# A helical minibinder against YhbS

An aspartate sits on a strand of the bacterial protein YhbS, a predicted N-acetyltransferase, at one end of a row of acidic side chains. It belongs to the site covered by an 86-residue, three-helix minibinder. All structures here are models, and the effects on binding are estimates that no experiment has tested.

Target sequence: MREMRIRPARAADAGAITELVHASSAYQGGYASILDGYEVTGAQVEATVTFLAEDDAGDVVGCYSLVPGDAELDLLFVADAAQGTGLGARLVRHMLERARELGLTSVRVVSHPPAEGFYRRTGAVRVGTVPAKPPKVPYERPELRWNLVADRTGDVFV

Starting binder: MSREERYAEEIARFVERARERLREYSEGVTDRERRLLERLLRENERRYRAVRRSRDEEERERLFLDYFRVSFYLFRAVRLIFGGPA

The two are predicted to dock like this:
């Protein structure tokens, strides 16, 4: 049985993370231009809370990047070959645990529109809409938020 | 090549790519956003040159930390203005 392992990203992983994003089919068609010029640098990995998932062969098949100062999920990505495995939900749970450890009370994400349903299923709620910004982002994007504040009993309203 | 030199070159490439995006997608960038980006791009280039010219290890480390900090602001501005995959 193959297992996907989540580990902290190192600066040297930045190229593999960038390649993961550009290899995906998730942003084809009318969504593609948001990725023009997109890259992750080692400096960015060092300045953020970034984790990746590896398969048994050591290939990067998923990642996320949390920016604690902005309380924002900047990046969440799962390789096409790892779709349907639950890895995305695992990465969100892992991210939210890190966010709680850092004392964040919420995390926001500006969602790729087809991913809104996924984020909602992980407990995020829609809090707004980011307007289109043509020509690069010629569509609106949902803004969602996970609320991390538990009541006295430890219940989480996500 | 030192760790600082590797990061400085990475940041310089990111700056160059950000200039390309600003040119390519200028129509969608407001005047206020353009002024912010252009300022951050100039500040990043100035710091890159300062790091490159330094010969003293203590001075280079100090200059690099400043460069790293200003590059973070550029990174956040680029994501805000041009978006990113989430």
């Amino acid at each position: 049985m193959r297992e996907m392992r989540i580990r902290p990203a190192r600066a040297a992983d930045a190229g593999a993370i960038t390649e993961l994003v550009h290899a995906s089919s998730a942003y084809q068609g009318g969504y593609a231009s948001i990725l023009d010029g997109y890259e992750v640098t080692g400096a960015q990995v060092e300045a953020t809370v970034t984790f990746l998932a590896e398969d048994d062969a050591g290939d990067v098949v998923g990642c996320y990047s949390l920016v604690p100062g902005d309380a924002e999920l900047d990046l969440l990505f799962v390789a096409d070959a790892a779709q349907g495995t639950g890895l995305g939900a695992r990465l969100v749970r892992h991210m939210l645990e890190r966010a709680r450890e850092l004392g964040l009370t919420s995390v926001r994400v500006v969602s790729h529109p087809p991913a809104e349903g996924f984020y909602r299923r992980t407990g995020a709620v829609r809090v707004g809409t980011v307007p289109a910004k043509p020509p690069k982002v010629p569509y609106e994007r949902p803004e969602l938020r996970w609320n991390l504040v538990a009541d006295r009993t430890g219940d989480v309203f996500v | 090549m030192s760790r600082e030199e590797r990061y400085a070159e990475e940041i310089a490439r990111f700056v160059e790519r950000a200039r390309e995006r600003l040119r390519e997608y200028s129509e969608g960038v407001t005047d206020r956003e353009r002024r912010l980006l252009e300022r951050l791009l100039r500040e990043n280039e100035r710091r890159y040159r300062a790091v490159r010219r330094s010969r003293d290890e203590e001075e280079r480390e100090r200059l690099f930390l400043d460069y790293f900090r200003v590059s973070f602001y550029l990174f956040r501005a680029v994501r805000l203005i041009f978006g990113g995959p989430a």

That aspartate is the target's Asp74, and its acidic neighbours are Asp70 and Glu72. Binder helix 3 faces this row, helix 1 runs along the target's loop from Asp36 to Thr41, and the binder's tail rests among aromatic side chains. Each variant is made from, and compared with, the best design so far, called the parent sequence.

## Helix 1 beside the target's Glu39

Variant 1 is Phe14Met, and the modelled interaction gets much weaker. In the parent sequence, the ring of Phe14 lies against the target's Glu39 and Thr41. With methionine the binder cannot be placed reliably, so any advantage of a rigid ring over a flexible chain in this setting is only an inference.

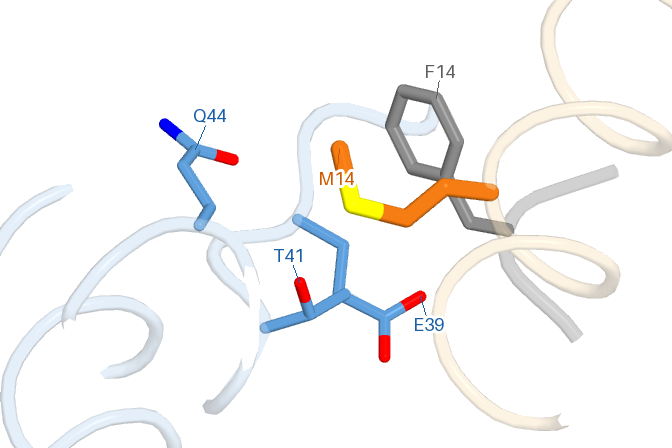
Phe14Met, with the old side chain in gray, the new one in orange, and target residues Glu39, Thr41 and Gln44 in blue. The close-ups each come from a single predicted structure, whose polar contacts are dashed; the text follows the consensus of the predictions, so the two can differ.

Variant 2, Arg17Met, is predicted to impair binding severely. Arg17 only grazes the target's Glu39, and methionine finds no lasting partner. The binder's Glu10, Ile11 and Arg21 each lose some packing, and Arg21, though it gains a hydrogen bond to the backbone of target Asp36, comes close to the like charge of target Lys136. The cost may lie in these shifts along helix 1.

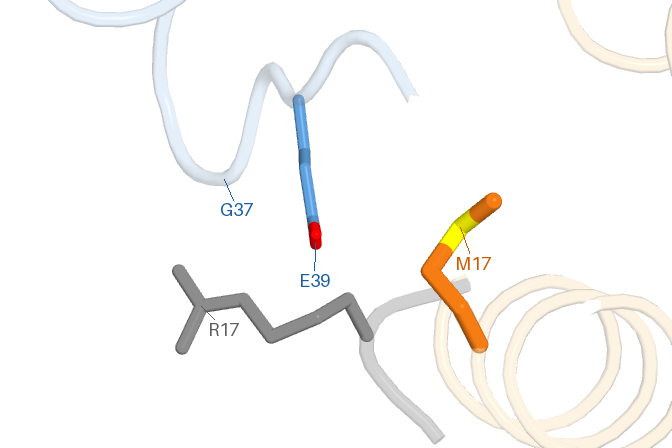
Arg17Met beside target residues Gly37 and Glu39.

## Helix 3 and the acidic row

With Arg79Leu, variant 3, computed binding goes down sharply. Arg79 forms a salt bridge with the target's Asp74 and hydrogen bonds to its Tyr38 and the backbone of Glu39. Leucine can supply neither charge nor side-chain hydrogen bonds, a plausible reason why no dependable complex emerges.

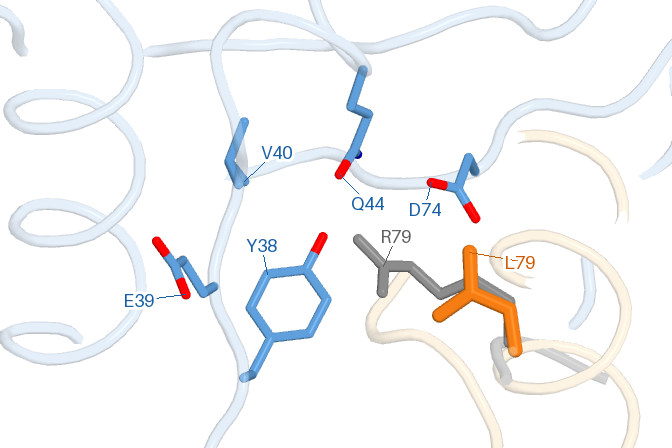
Arg79Leu among target residues Tyr38, Glu39, Gln44 and Asp74.

Variant 4 carries Arg76Phe and is predicted to destabilize the complex greatly. Arg76 lies on the target's Val67 and pairs with its Asp70, Glu72 and Asp74. The variant's placement is uncertain, but a neutral ring would presumably leave these clustered carboxylates short of positive charge.

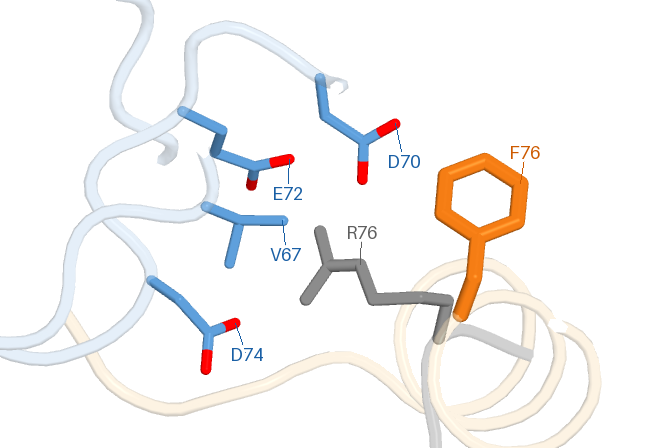
Arg76Phe facing target residues Val67, Asp70, Glu72 and Asp74.

In variant 5, Glu27Asp + Glu33Leu + Phe72Met + Arg79His, the modelled interaction gets far weaker. The edits replace side chains that touch the target's Pro135, Lys133, Ala47 and Asp74, respectively, and no clear binding mode remains. Losing the salt bridges of binder Glu33 and Arg79 could matter, since leucine is neutral and histidine mostly so, but the effects cannot be separated.

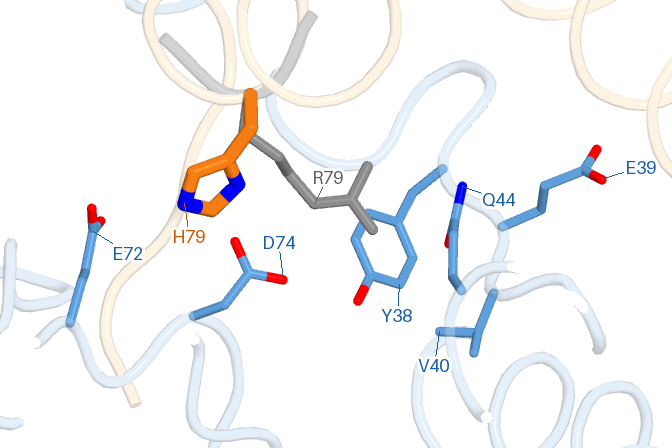
Arg79His, with the variant laid onto the earlier design's pose, near target Tyr38, Glu39, Glu72 and Asp74.

## Helix 1 along the target's loops

Variant 6 is Phe14Leu, and computed binding goes down steeply. Leucine is hydrophobic like the ring it replaces against target Glu39 and Thr41, yet the model finds no trustworthy arrangement. Hydrophobicity alone seems insufficient here, and the starting binder is still the parent sequence.

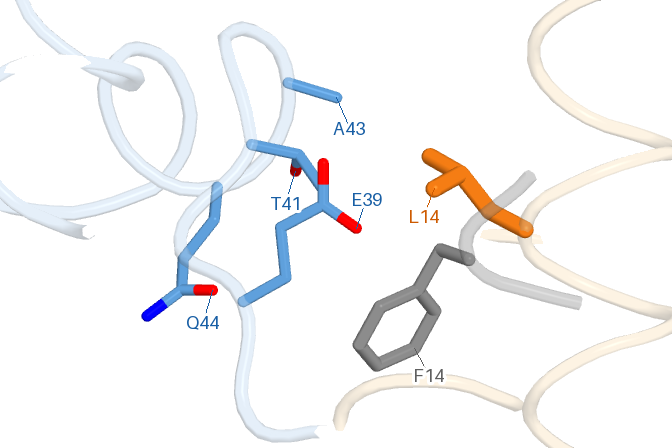
Phe14Leu with target residues Glu39, Thr41, Ala43 and Gln44.

Variant 7, Arg21Trp, is predicted to improve binding. Tryptophan gives up arginine's hydrogen bond to the backbone of target Gly37 but still rests against Gly37 and Lys136. A broad, neutral ring probably suits the exposed glycine backbone and the lysine's aliphatic stem, without putting positive charges side by side. Elsewhere, binder Arg13 gains a salt bridge to target Glu39, while binder Phe14 slips off target Thr41. Trp21 enters the parent sequence.

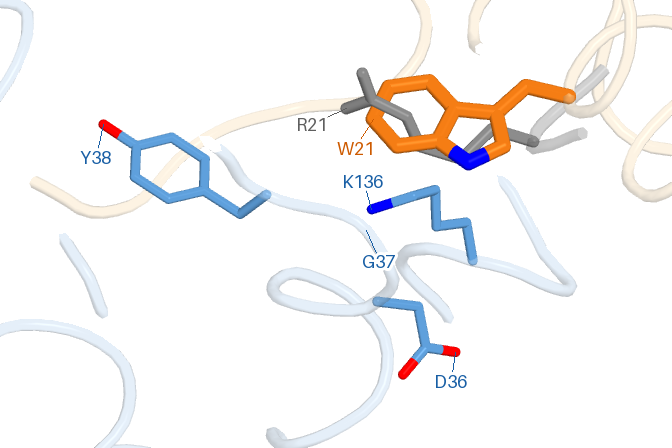
Arg21Trp beside target residues Asp36, Gly37, Tyr38 and Lys136.

## The tail and the faces of helices 1 and 3

Variant 8 combines Phe75His + Arg76Leu + Ile81Leu + Ala86Gly and is predicted to impair binding heavily. The binder has no well-defined position. Its Ala86 bonds to target Tyr27 and Tyr119 through backbone atoms, which glycine retains, whereas Arg76Leu removes a charge facing the acidic row. That loss echoes variant 4, although the other edits may contribute.

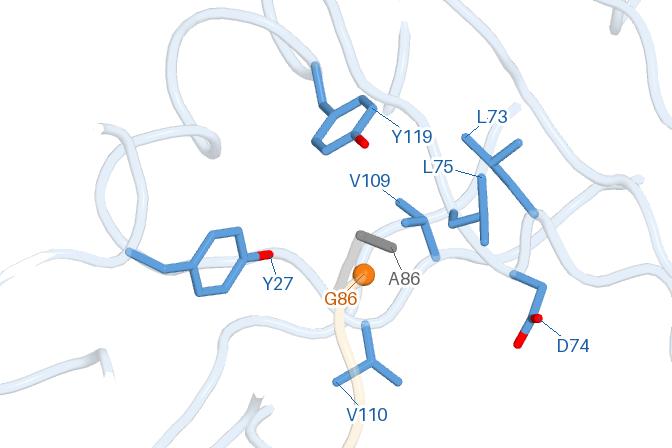
Ala86Gly near target residues Tyr27, Asp74, Leu75 and Tyr119.

Arg17Gln, variant 9, leaves computed binding about level. Arg17 now leans on the target's Gly37, which glutamine merely brushes, and binder Arg79 loses some packing against target Asp74. These small losses appear tolerable, and the parent sequence keeps arginine.

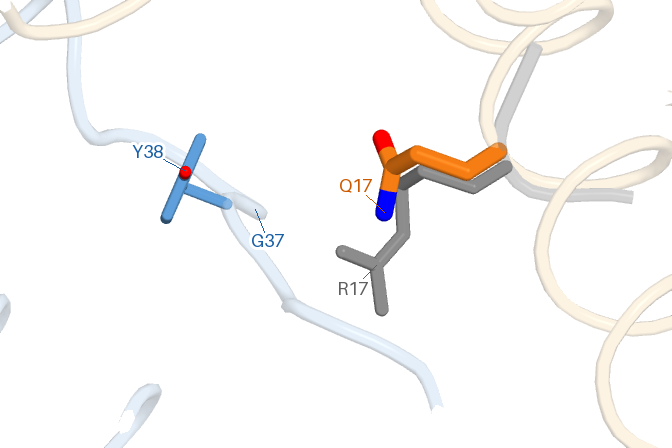
Arg17Gln next to target residues Gly37 and Tyr38.

For variant 10, Glu10Asp + Phe14His + Tyr25Leu + Phe68Met, the modelled interaction gets much weaker. In the parent sequence, Glu10 hydrogen bonds to the backbone of target Gly42 and Ala43 at the start of a helix, a natural place for a carboxylate. Binder Tyr25 bonds to target Asp36, and binder Phe68 covers target Ala43 and Ala47. Aspartate has less reach and leucine lacks the hydroxyl, but without a credible complex the cause stays open.

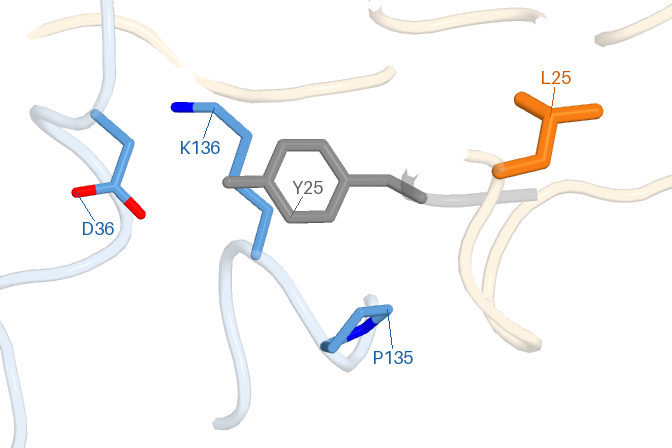
Tyr25Leu, with the variant superimposed on the earlier design's pose, beside target Asp36, Pro135 and Lys136.

Variant 11, Arg3Thr + Trp21Arg + Glu27Met + Phe82Leu, is predicted to destabilize the complex severely. It removes the arginine that pairs with target Glu46, along with the binder rings of Trp21 and Phe82 that lie against target Lys136. No reliable placement results. Stripping aromatic surface from around that lysine is one possible explanation.

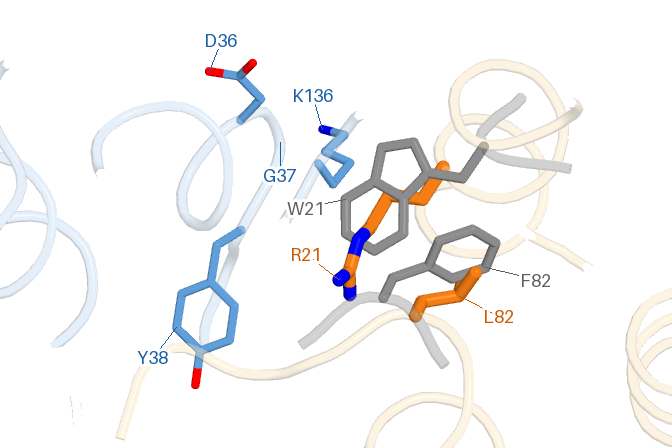
Trp21Arg and Phe82Leu with target residues Asp36, Gly37, Tyr38 and Lys136.

## Around the target's Asp74 and Asp36

Variant 12 is Arg79Lys, and computed binding goes down. Lysine keeps the salt bridge to target Asp74 and adds a hydrogen bond to its backbone, but lacks arginine's packing against Tyr38 and Asp74. Binder Phe82 also leaves target Lys136. Keeping the charge apparently does not make up for the lost packing, and the parent sequence stands.

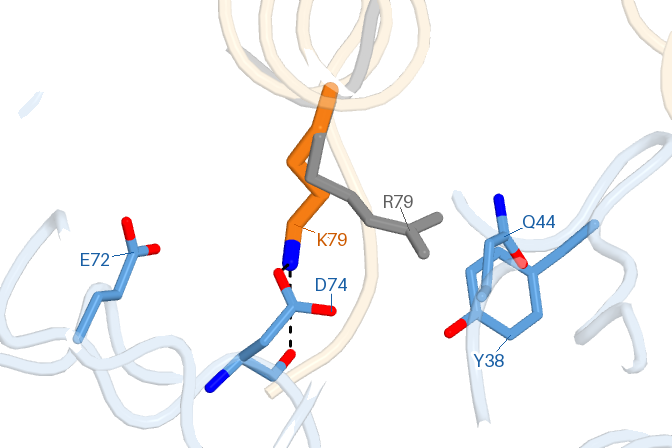
Arg79Lys among target residues Tyr38, Gln44, Glu72 and Asp74.

Variant 13 is Phe14Met + Glu24Lys + Ala50Leu + Arg79Lys, and the modelled interaction gets stronger. Where Glu24 has no stable contact, Lys24 forms a salt bridge with target Asp36. Met14 settles against target Glu39 and Thr41, whereas the parent's Phe14 only skims Gln44. Lys79 pairs with both Glu72 and Asp74 of the target, and Leu50, on binder helix 2, stays out of the interface.

Phe14Met and Arg79Lys are each unfavorable as single edits, in variants 1 and 12, so their effects evidently depend on the surrounding sequence. The new charge pair at Lys24 may help, but no variant isolates it. All four edits pass into the parent sequence.

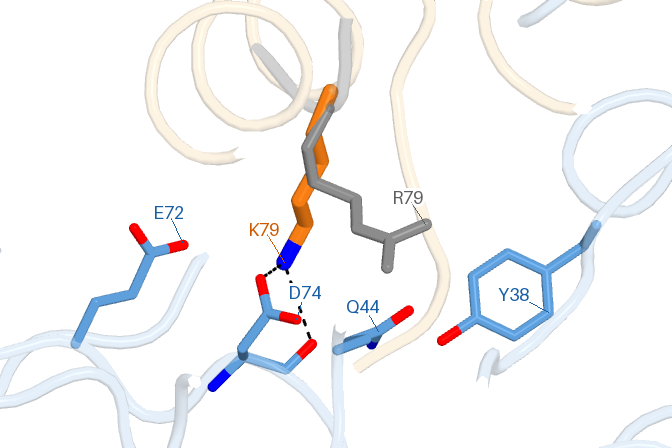
Arg79Lys in variant 13, with target residues Tyr38, Gln44, Glu72 and Asp74.

## From the target's Glu39 to its aromatic patch

Variant 14, Arg13Glu + Met14Gln + Lys79Arg + Pro85Leu, is predicted to impair binding greatly. Reversing the charge at binder position 13 removes the salt bridge to target Glu39, and Arg79 reaches target Asp74 but not Glu72. Gln14 preserves methionine's contacts. Leu85 keeps proline's partners on the target, adds Ile34, and makes backbone hydrogen bonds to Asp74 and Leu76. The lost charge pairs, with reduced packing by binder Tyr7 and Glu10, may outweigh these gains in the tail.

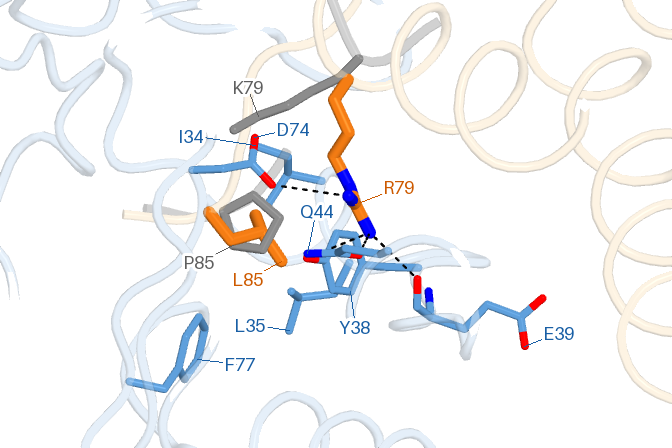
Pro85Leu and Lys79Arg near target residues Ile34, Leu35, Tyr38, Asp74 and Phe77.

Variant 15 applies Arg17Gln to the current parent sequence, and predicted binding is essentially unchanged. Glutamine still touches target Gly37 but loses the hydrogen bond to its backbone and the salt bridge to Glu39. On the binder, Met14 and Phe72 lose contacts while Trp21, Phe75 and Phe82 gain some, perhaps an even trade. The edit is not carried forward.

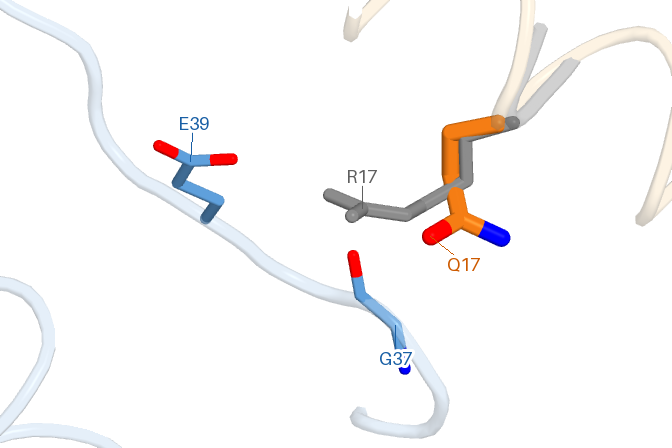
Arg17Gln beside target residues Gly37 and Glu39.

With variant 16, Arg13Leu + Phe72Leu + Arg76Glu + Ile81Ala, computed binding goes far down. The salt bridges of Arg76 give way to a carboxylate close to the target's Asp70, which should repel it. Leu13 cannot pair with target Glu39, and Leu72 retains target Ala47 but no longer reaches Thr48 or Val67. The result fits a preference for positive charge at binder position 76, though the edits may share the cost.

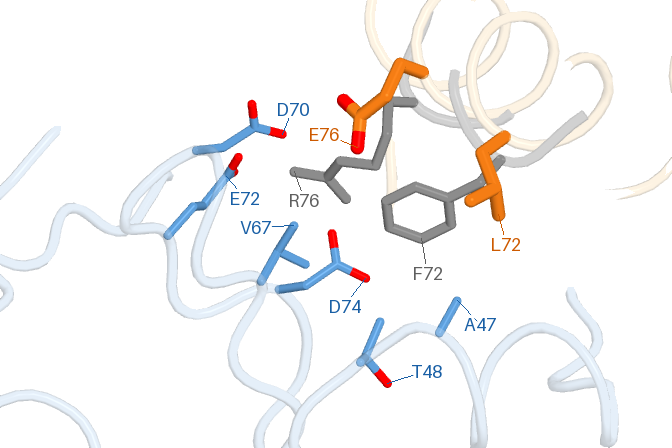
Arg76Glu and Phe72Leu facing target residues Ala47, Thr48, Val67, Asp70, Glu72 and Asp74.

Variant 17, Glu10Asp + Met14Lys + Lys79Met + Pro85Ser, is predicted to destabilize the complex badly. Methionine removes the charge paired with target Glu72 and Asp74, and a small polar serine replaces the proline nestled among target Tyr27, Leu35, Tyr38 and Phe77. Both helix 1 edits alter side chains that touch target Thr41. Any of these could contribute, and the binder's position is too uncertain to say more.

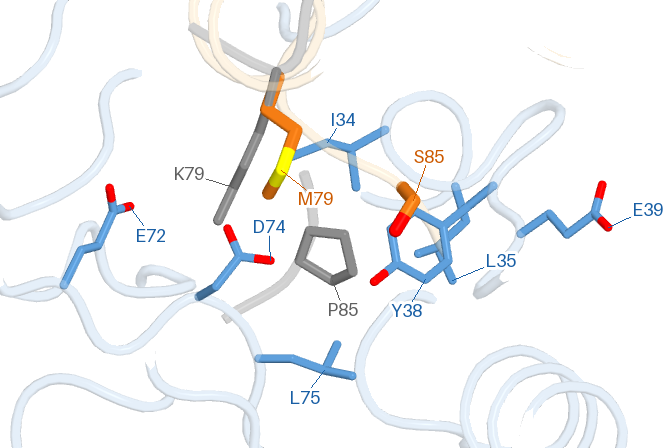
Pro85Ser and Lys79Met, with the variant laid onto the earlier design's pose, near target Leu35, Tyr38, Glu72 and Asp74.

## The whole interface

The best design is variant 13, which differs from the start by Phe14Met + Arg21Trp + Glu24Lys + Ala50Leu + Arg79Lys. Its interface is modelled with confidence, and it is predicted to bind better than the starting binder.

Final binder: MSREERYAEEIARMVERAREWLRKYSEGVTDRERRLLERLLRENERRYRLVRRSRDEEERERLFLDYFRVSFYLFRAVKLIFGGPA

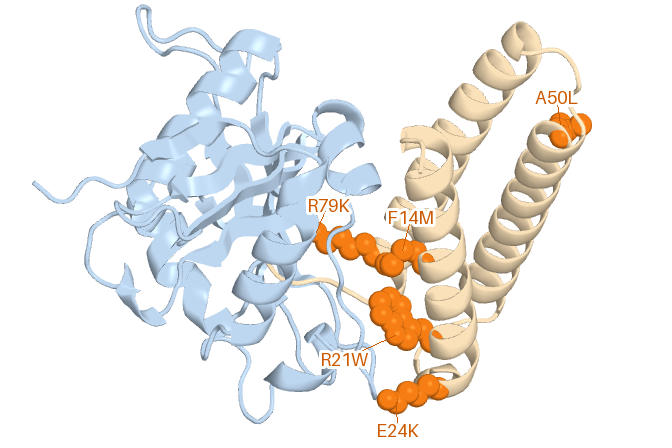
The final complex, with the target in pale blue, the binder in pale orange, and side chains that differ from the start as orange spheres.

The predictions favor a binder that meets the acidic surface of YhbS with positive charge. On helix 3, that means arginine at 76 and a basic residue at 79, facing target Asp70, Glu72 and Asp74, with the choice of lysine or arginine at 79 depending on context. On helix 1, Arg13 and Lys24 pair with target Glu39 and Asp36, though neither is tested alone. Binder position 17 accepts arginine or polar glutamine, while methionine fares poorly.

For packing, the clearest preference is tryptophan at binder position 21, against target Gly37 and Lys136. Position 14 takes phenylalanine in the starting sequence and methionine in the final one. The best design also retains Glu10 at the start of a target helix, Tyr25 and Phe82 against target Lys136, Phe68 and Phe72 over target Ala47, and Pro85 in the aromatic patch, all changed only alongside other edits. The models argue against neutral or acidic residues at 76, against uncharged residues at 79, and against assuming that a conservative swap or an extra contact will help.